Redesigning a minibinder against a BclA C-terminal domain-containing protein

The target was a BclA C-terminal domain-containing protein from Priestia.

Target sequence: MSSCRKKHCYCCSNCTSNSCYCTTSRPSGSSVLPAFGSLRKESGQVIDVDETKVDYDFVGPSANVTLSIVNDTITINESGVYEISMSLTLGINPTDLARGFLFVNDVPLHFSAVSLTVTSNTLALATVSKTIQLELLANDVIDVRIHKVGDSVIVGSSSLTINRIGQ

Starting binder sequence: SNMTELEFIRLLNKNFVKLMKEAIKEFKANKGKKPLKVKFAGKTLILKLGQHVELFQKFMAYVAEEVKKFKEANQ

Every structure and outcome described here was predicted by computer, and none was tested in the laboratory.

1. Arg10Met with Lys28Arg yielded a binder predicted to grip the target far less firmly than the starting design, which remained the reference. Binder Arg10 had hydrogen-bonded to target Thr95 and the Pro94 backbone and formed salt bridges with Asp96 and Asp151, while binder Lys28 had paired with target Asp55. The mutant could not be placed reliably. Position 28 kept its charge, so the neutral methionine was the likelier cause.

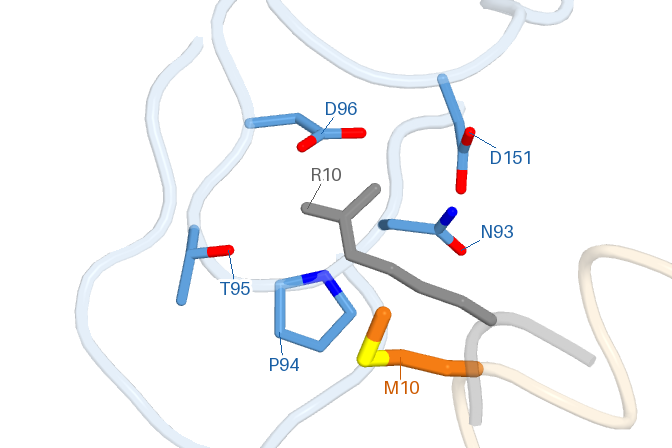
Arg10Met, with the old side chain gray, the new one orange, and target residues including Pro94, Asp96 and Asp151 blue. Only one of the repeated predictions is pictured each time, with dashes for its possible hydrogen bonds; the description keeps to bonds found in a majority of the models.

2. When Asn13Tyr and Met60Gln were engineered in, the target was predicted to find the binder a tighter partner, and this mutant became the reference. On the binder's first helix, Asn13 had reached only target Asn93. Tyrosine hydrogen-bonded to the backbone of target Gly91 and Ser152 and lay against Ile92, Asn93, Leu123, Asp151 and Ile154. On the second helix, Gln60 traded contact with target Leu125 for a hydrogen bond to the Leu123 backbone. Binder Lys14 also gained a salt bridge to target Asp151. Either swap could have helped.

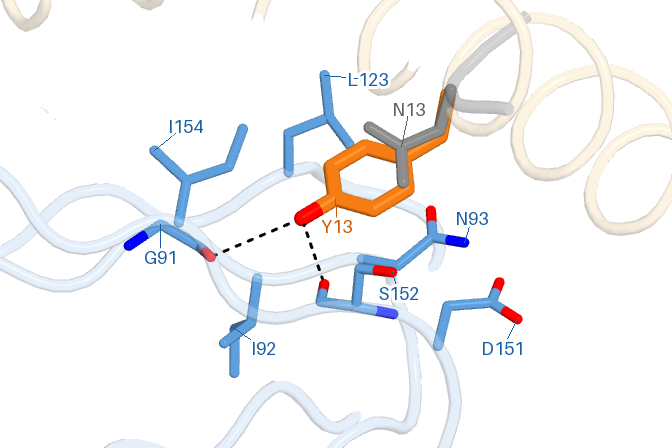
Asn13Tyr among target Gly91, Asn93, Ser152 and Ile154.

3. As for Leu6Glu, Ile9Lys and Tyr13Ala, the binder ended up binding far worse in the prediction, with no dependable position on the target. Binder Leu6 and Ile9 had both rested against target Pro94. Charges probably suited that nonpolar ring poorly, and alanine could reproduce neither the tyrosine's reach nor its hydrogen bonds.

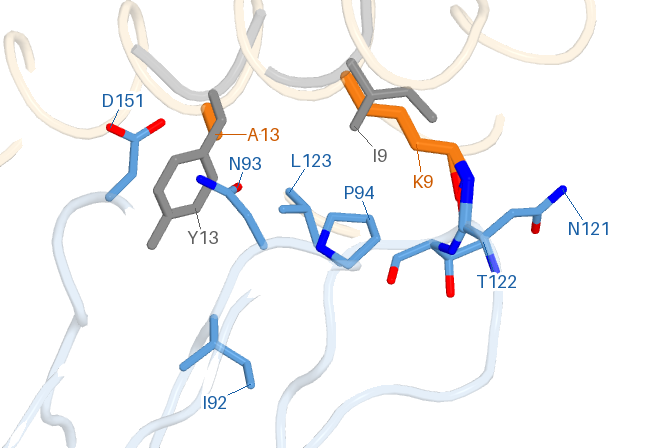
Tyr13Ala and Ile9Lys near target Asn93, Pro94 and Asn121.

4. Judged against the reference, Ile9Arg, Arg10Asn, Tyr13Thr and His52Tyr conferred greatly diminished predicted binding. No trustworthy complex emerged. Shortening binder residues 10 and 13 plausibly broke their links to the target's aspartates and backbone, obscuring any effect of Arg9 beside target Pro94, or of Tyr52 beside target Ser43 and Gly44.

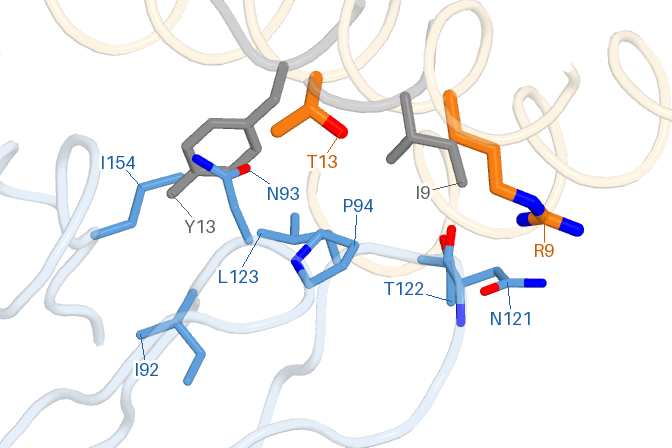
Tyr13Thr and Ile9Arg near target Ile92, Pro94 and Leu123.

5. Tyr13His with Val63Ile yielded a binder expected to hold the target far less firmly than the reference, and its placement was uncertain. Histidine was probably too short to bridge target Gly91 and Ser152, while isoleucine may have crowded target Leu123, which binder Val63 already touched.

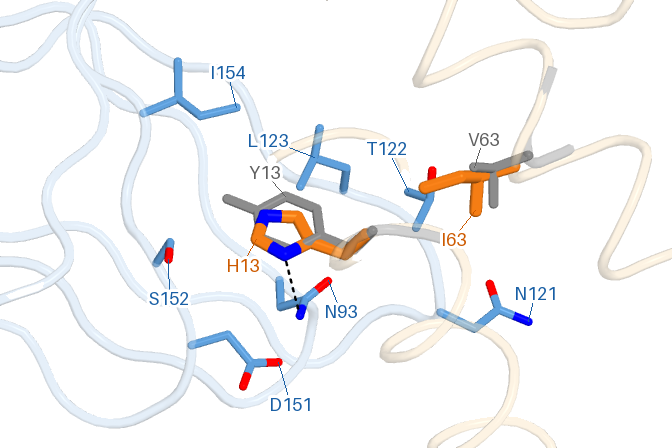
Tyr13His and Val63Ile around target Asn93, Leu123 and Ser152.

6. With Tyr13Glu and Phe59Val built in, the binder was predicted to be a much looser partner, lacking a well-defined binding arrangement. Both lost rings had leaned on target Leu123. Glutamate may also have been repelled by target Asp151, a neighbour of the tyrosine.

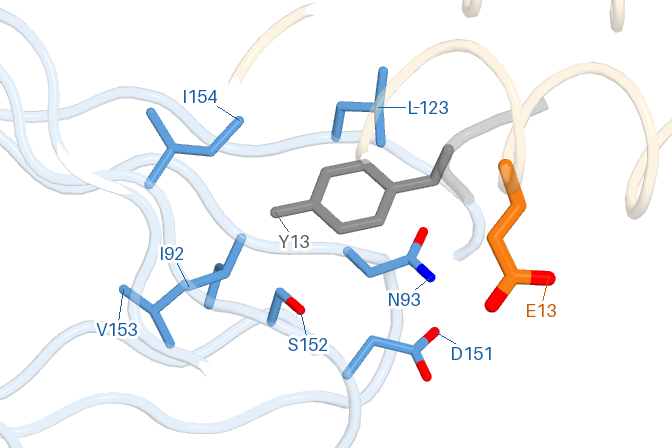
Tyr13Glu overlaid on the reference pose, near target Leu123, Asp151 and Ser152.

7. As for Met20Ile, Phe56His and Gln60Ile, predicted binding ended up far worse, and the new contacts could not be established. Binder Phe56 had covered target Gly91, Leu123, Ala124, Leu125 and Ile154, a nonpolar patch probably ill suited to histidine. The isoleucines replaced a flexible methionine against target Val46 and Ile154 and a glutamine that had hydrogen-bonded to target Leu123.

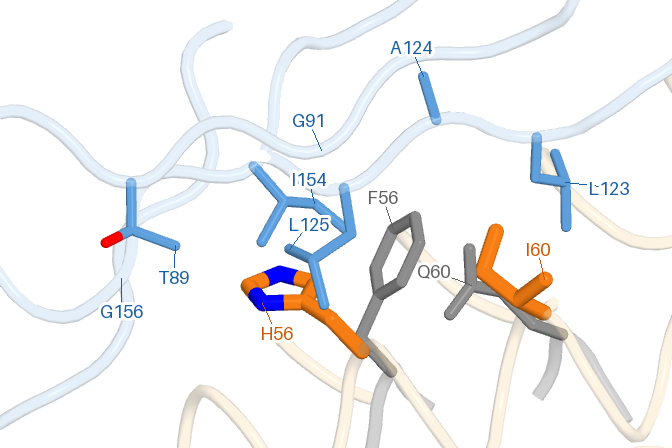
Phe56His and Gln60Ile overlaid on the reference pose, near target Leu123, Leu125 and Ile154.

8. Relative to the reference, Val17Thr with Gly50Gln conferred diminished computed binding. Binder residue 17 shifted from target Ser152 to Ile154. In a binder loop, Gly50 had made a backbone-to-backbone hydrogen bond with target Glu42, which glutamine only grazed, perhaps because the bond needed glycine's flexibility. Binder Lys14 also lost its salt bridge, and binder Lys28 approached the similarly charged target Lys41.

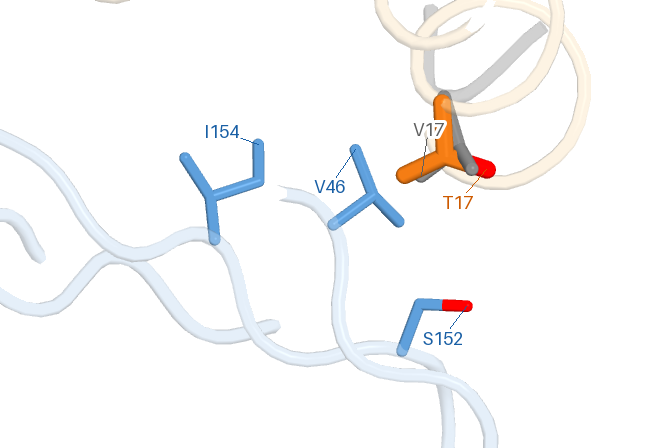
Val17Thr beside target Val46, Ser152 and Ile154.

9. Phe16Leu with Lys21Glu yielded a binder predicted to grip about as firmly as the reference, which was retained. Leucine preserved the contact with target Ile154. Glutamate still met target Val46, but turned a salt bridge with Asp48 into a meeting of like charges, suggesting that this bridge contributed little.

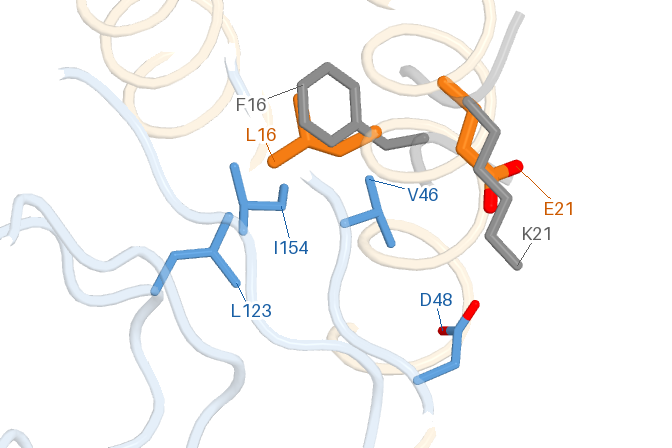
Lys21Glu and Phe16Leu beside target Val46, Asp48 and Ile154.

10. Once Arg10Gln, Phe56Ile and Phe59Trp were introduced, the target was expected to find the binder a far looser partner. Without a credible complex, the cause remained open. Glutamine lacked the charge to pair with target Asp96 and Asp151, and reshaping both binder phenylalanines may have spoiled the fit around target Leu123.

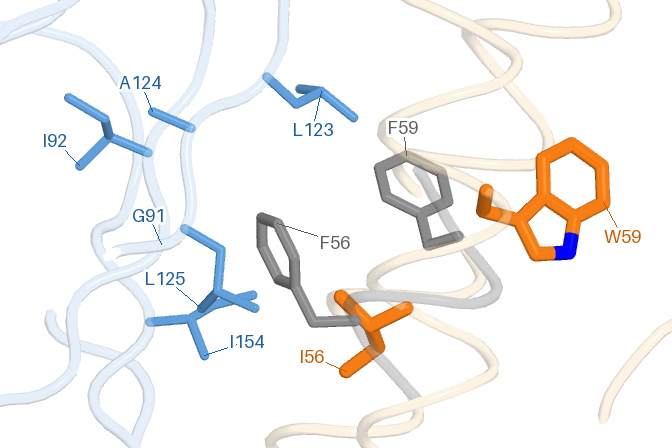
Phe56Ile and Phe59Trp overlaid on the reference pose, near target Gly91, Leu123 and Leu125.

11. As for Arg10Glu, Tyr13Phe and Gln60Gly, the modelled binder ended up binding far worse and found no convincing placement. Glutamate put a negative charge where arginine had faced the target's aspartates, phenylalanine lacked tyrosine's hydroxyl, and glycine removed a hydrogen-bonding side chain while possibly destabilizing the second helix.

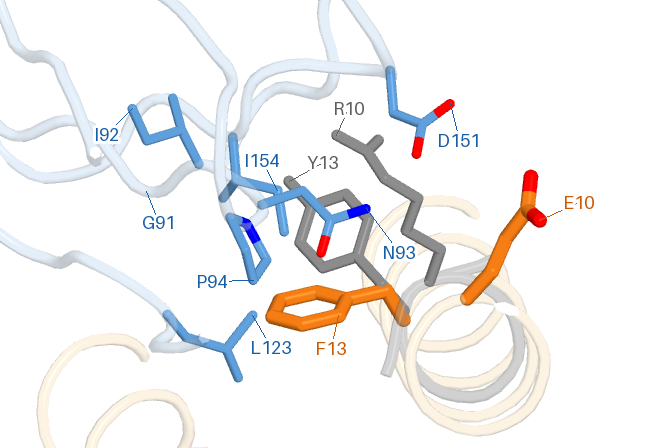
Tyr13Phe and Arg10Glu overlaid on the reference pose, near target Gly91, Pro94 and Asp151.

12. Judged against the reference, Lys14Asn, Met20Val and His52Thr conferred essentially no change in predicted binding and were not kept. Binder residue 14 lost its salt bridge to target Asp151, and Val20 reached target Val46 but no longer Ile154. Binder Thr52 left target Ser43 but hydrogen-bonded to the Gly44 backbone. These changes were either minor or mutually offsetting.

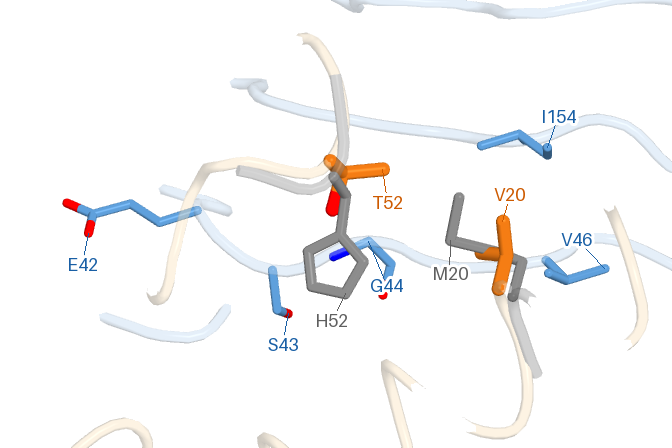
His52Thr and Met20Val near target Ser43, Gly44, Val46 and Ile154.

13. Tyr13His with Val63Ala yielded a binder predicted to grip less firmly than the reference. Histidine hydrogen-bonded to target Asn93 instead of Gly91 and Ser152, and alanine scarcely reached target Leu123. Binder Lys14 lost its salt bridge and Met20 its contact with target Ile154, although binder Arg10 and Val17 gained packing. The setback was milder than in mutant 5, suggesting that, alongside His13, position 63 accepted alanine more readily than isoleucine.

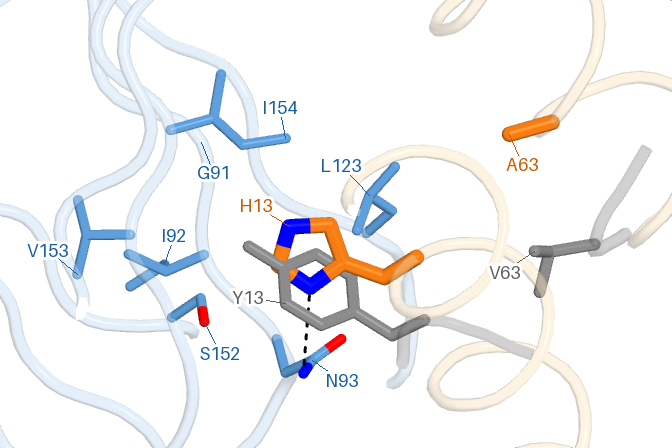
Tyr13His and Val63Ala around target Gly91, Asn93 and Leu123.

14. When Tyr13Arg, Lys21Ile and Phe59Tyr were engineered in, the binder became a much looser predicted partner whose position was unresolved. Arginine probably fitted the tyrosine's site poorly, and binder Tyr59 added a hydroxyl near nonpolar target Leu123. Losing the bridge to target Asp48 seemed less important, given mutant 9.

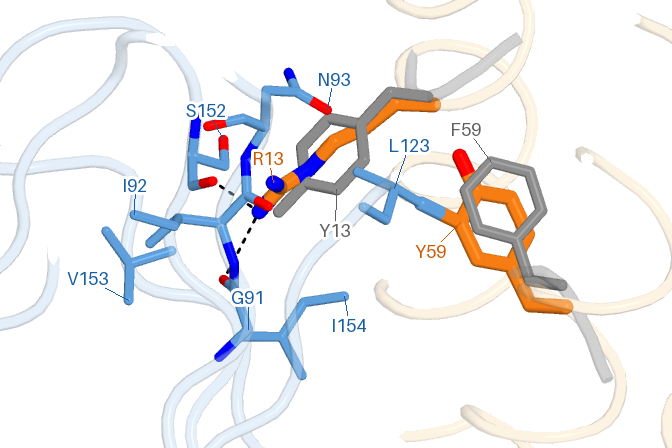
Tyr13Arg and Phe59Tyr around target Ile92, Leu123 and Ile154.

15. As for Ile9Thr, Leu49Asn, His52Met and Leu55Phe, the binder ended up binding far better in the prediction and became the reference. Binder Thr9 kept target Pro94 and exchanged Asn121 for Leu123. Binder Asn49 only brushed the target where leucine had rested on Glu42 and Phe58, Met52 stayed against target Ser43 and Gly44, and Phe55 made no lasting contact. Elsewhere, binder Arg10 gained packing and a backbone hydrogen bond with target Asn93, and Gln60 reached target Leu125, while some contacts with target Asp151 and Val46 lapsed. The binder may have settled more favorably, but no single swap could be credited.

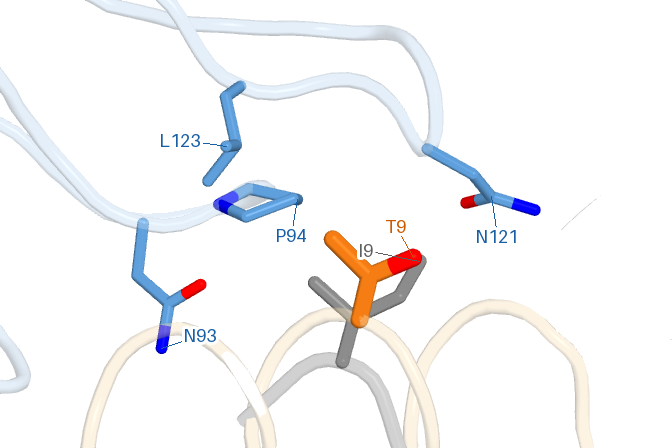
Ile9Thr beside target Pro94, Asn121 and Leu123.

16. Set against this new reference, Thr9Val, Arg10Tyr, Met20Leu and Val53His conferred sharply diminished predicted binding, leaving no reliable complex. Tyrosine could not replace arginine's salt bridges, and histidine may have been too bulky against target Gly156. The swaps at binder positions 9 and 20, facing target Pro94 and Ile154 respectively, were chemically milder.

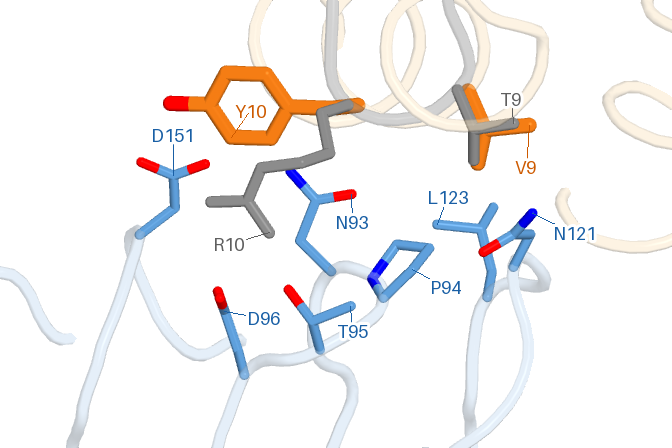
Arg10Tyr and Thr9Val overlaid on the reference pose, near target Pro94, Asp96 and Asp151.

17. Ala23Ile, Lys37Thr and Val38Ile yielded a binder predicted to grip more firmly, and it became the reference. These positions, in the binder's first helix and first strand, had no persistent contact with the target before or after, so contacts did not explain the gain. Better packing within the binder was one possibility.

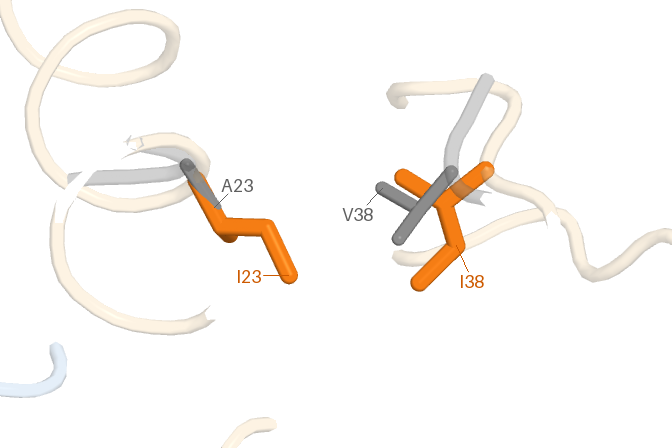
Ala23Ile and Val38Ile, with no target residue close enough to be drawn.

18. With Arg10Lys, Tyr13Phe, Ile23Leu and Met52Phe introduced, the target was predicted to find the binder a looser partner than the reference. Lysine hydrogen-bonded to target Thr95 but missed the salt bridges with Asp96 and Asp151. Binder Phe13 retained the ring's packing without the hydrogen bonds to target Gly91 and Ser152. Binder Leu23 stayed off the interface and Phe52 kept the same partners, pointing to the lost polar bonds as the likely cause.

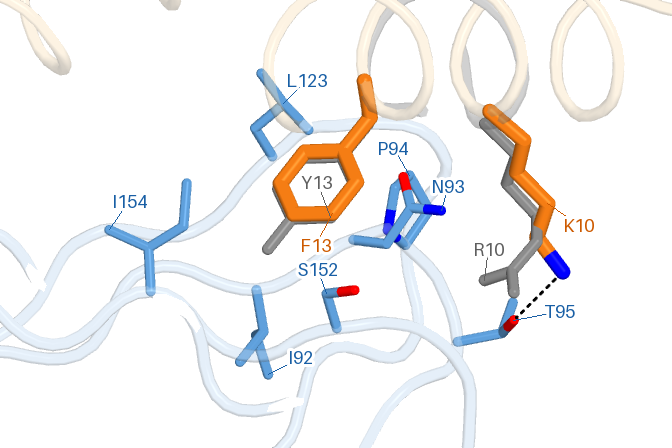
Tyr13Phe and Arg10Lys near target Asn93, Thr95 and Ser152.

The best design was mutant 17, predicted to bind far better than the start. It carried Ile9Thr, Asn13Tyr, Ala23Ile, Lys37Thr, Val38Ile, Leu49Asn, His52Met, Leu55Phe and Met60Gln.

Final binder sequence: SNMTELEFTRLLYKNFVKLMKEIIKEFKANKGKKPLTIKFAGKTLILKNGQMVEFFQKFQAYVAEEVKKFKEANQ

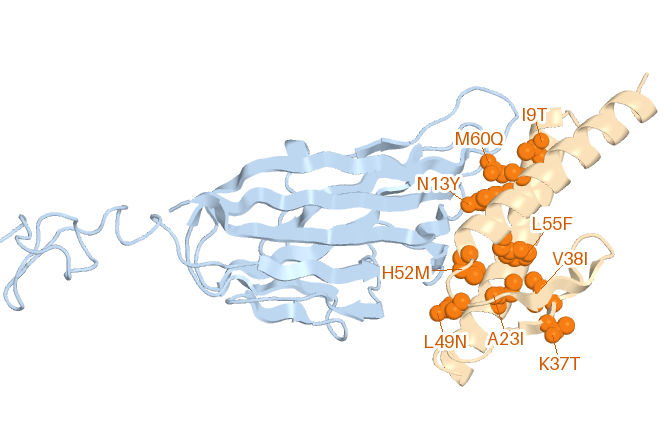
The final complex, with the target pale blue, the binder pale orange and side chains that differ from the start as orange spheres.

The predictions favored two anchors on the binder's first helix: Arg10, pairing with target Asp96 and Asp151, and Tyr13, combining a well-packed ring with hydrogen bonds to the backbone of target Gly91 and Ser152. Every mutant that replaced either fared worse, even with lysine and phenylalanine, although other swaps always came along. On the second helix, the favored design covered the target's nonpolar patch around Leu123, Leu125 and Ile154 with Phe56, Phe59, Gln60 and Val63.

Binder positions 14, 16, 20 and 21 appeared more permissive, and the best combination included threonine at 9, asparagine at 49 and methionine at 52. The predictions argued against disturbing either anchor and, more tentatively, against adding charges beside target Pro94, replacing binder Phe56 or Phe59, or giving up the loop glycine at binder position 50.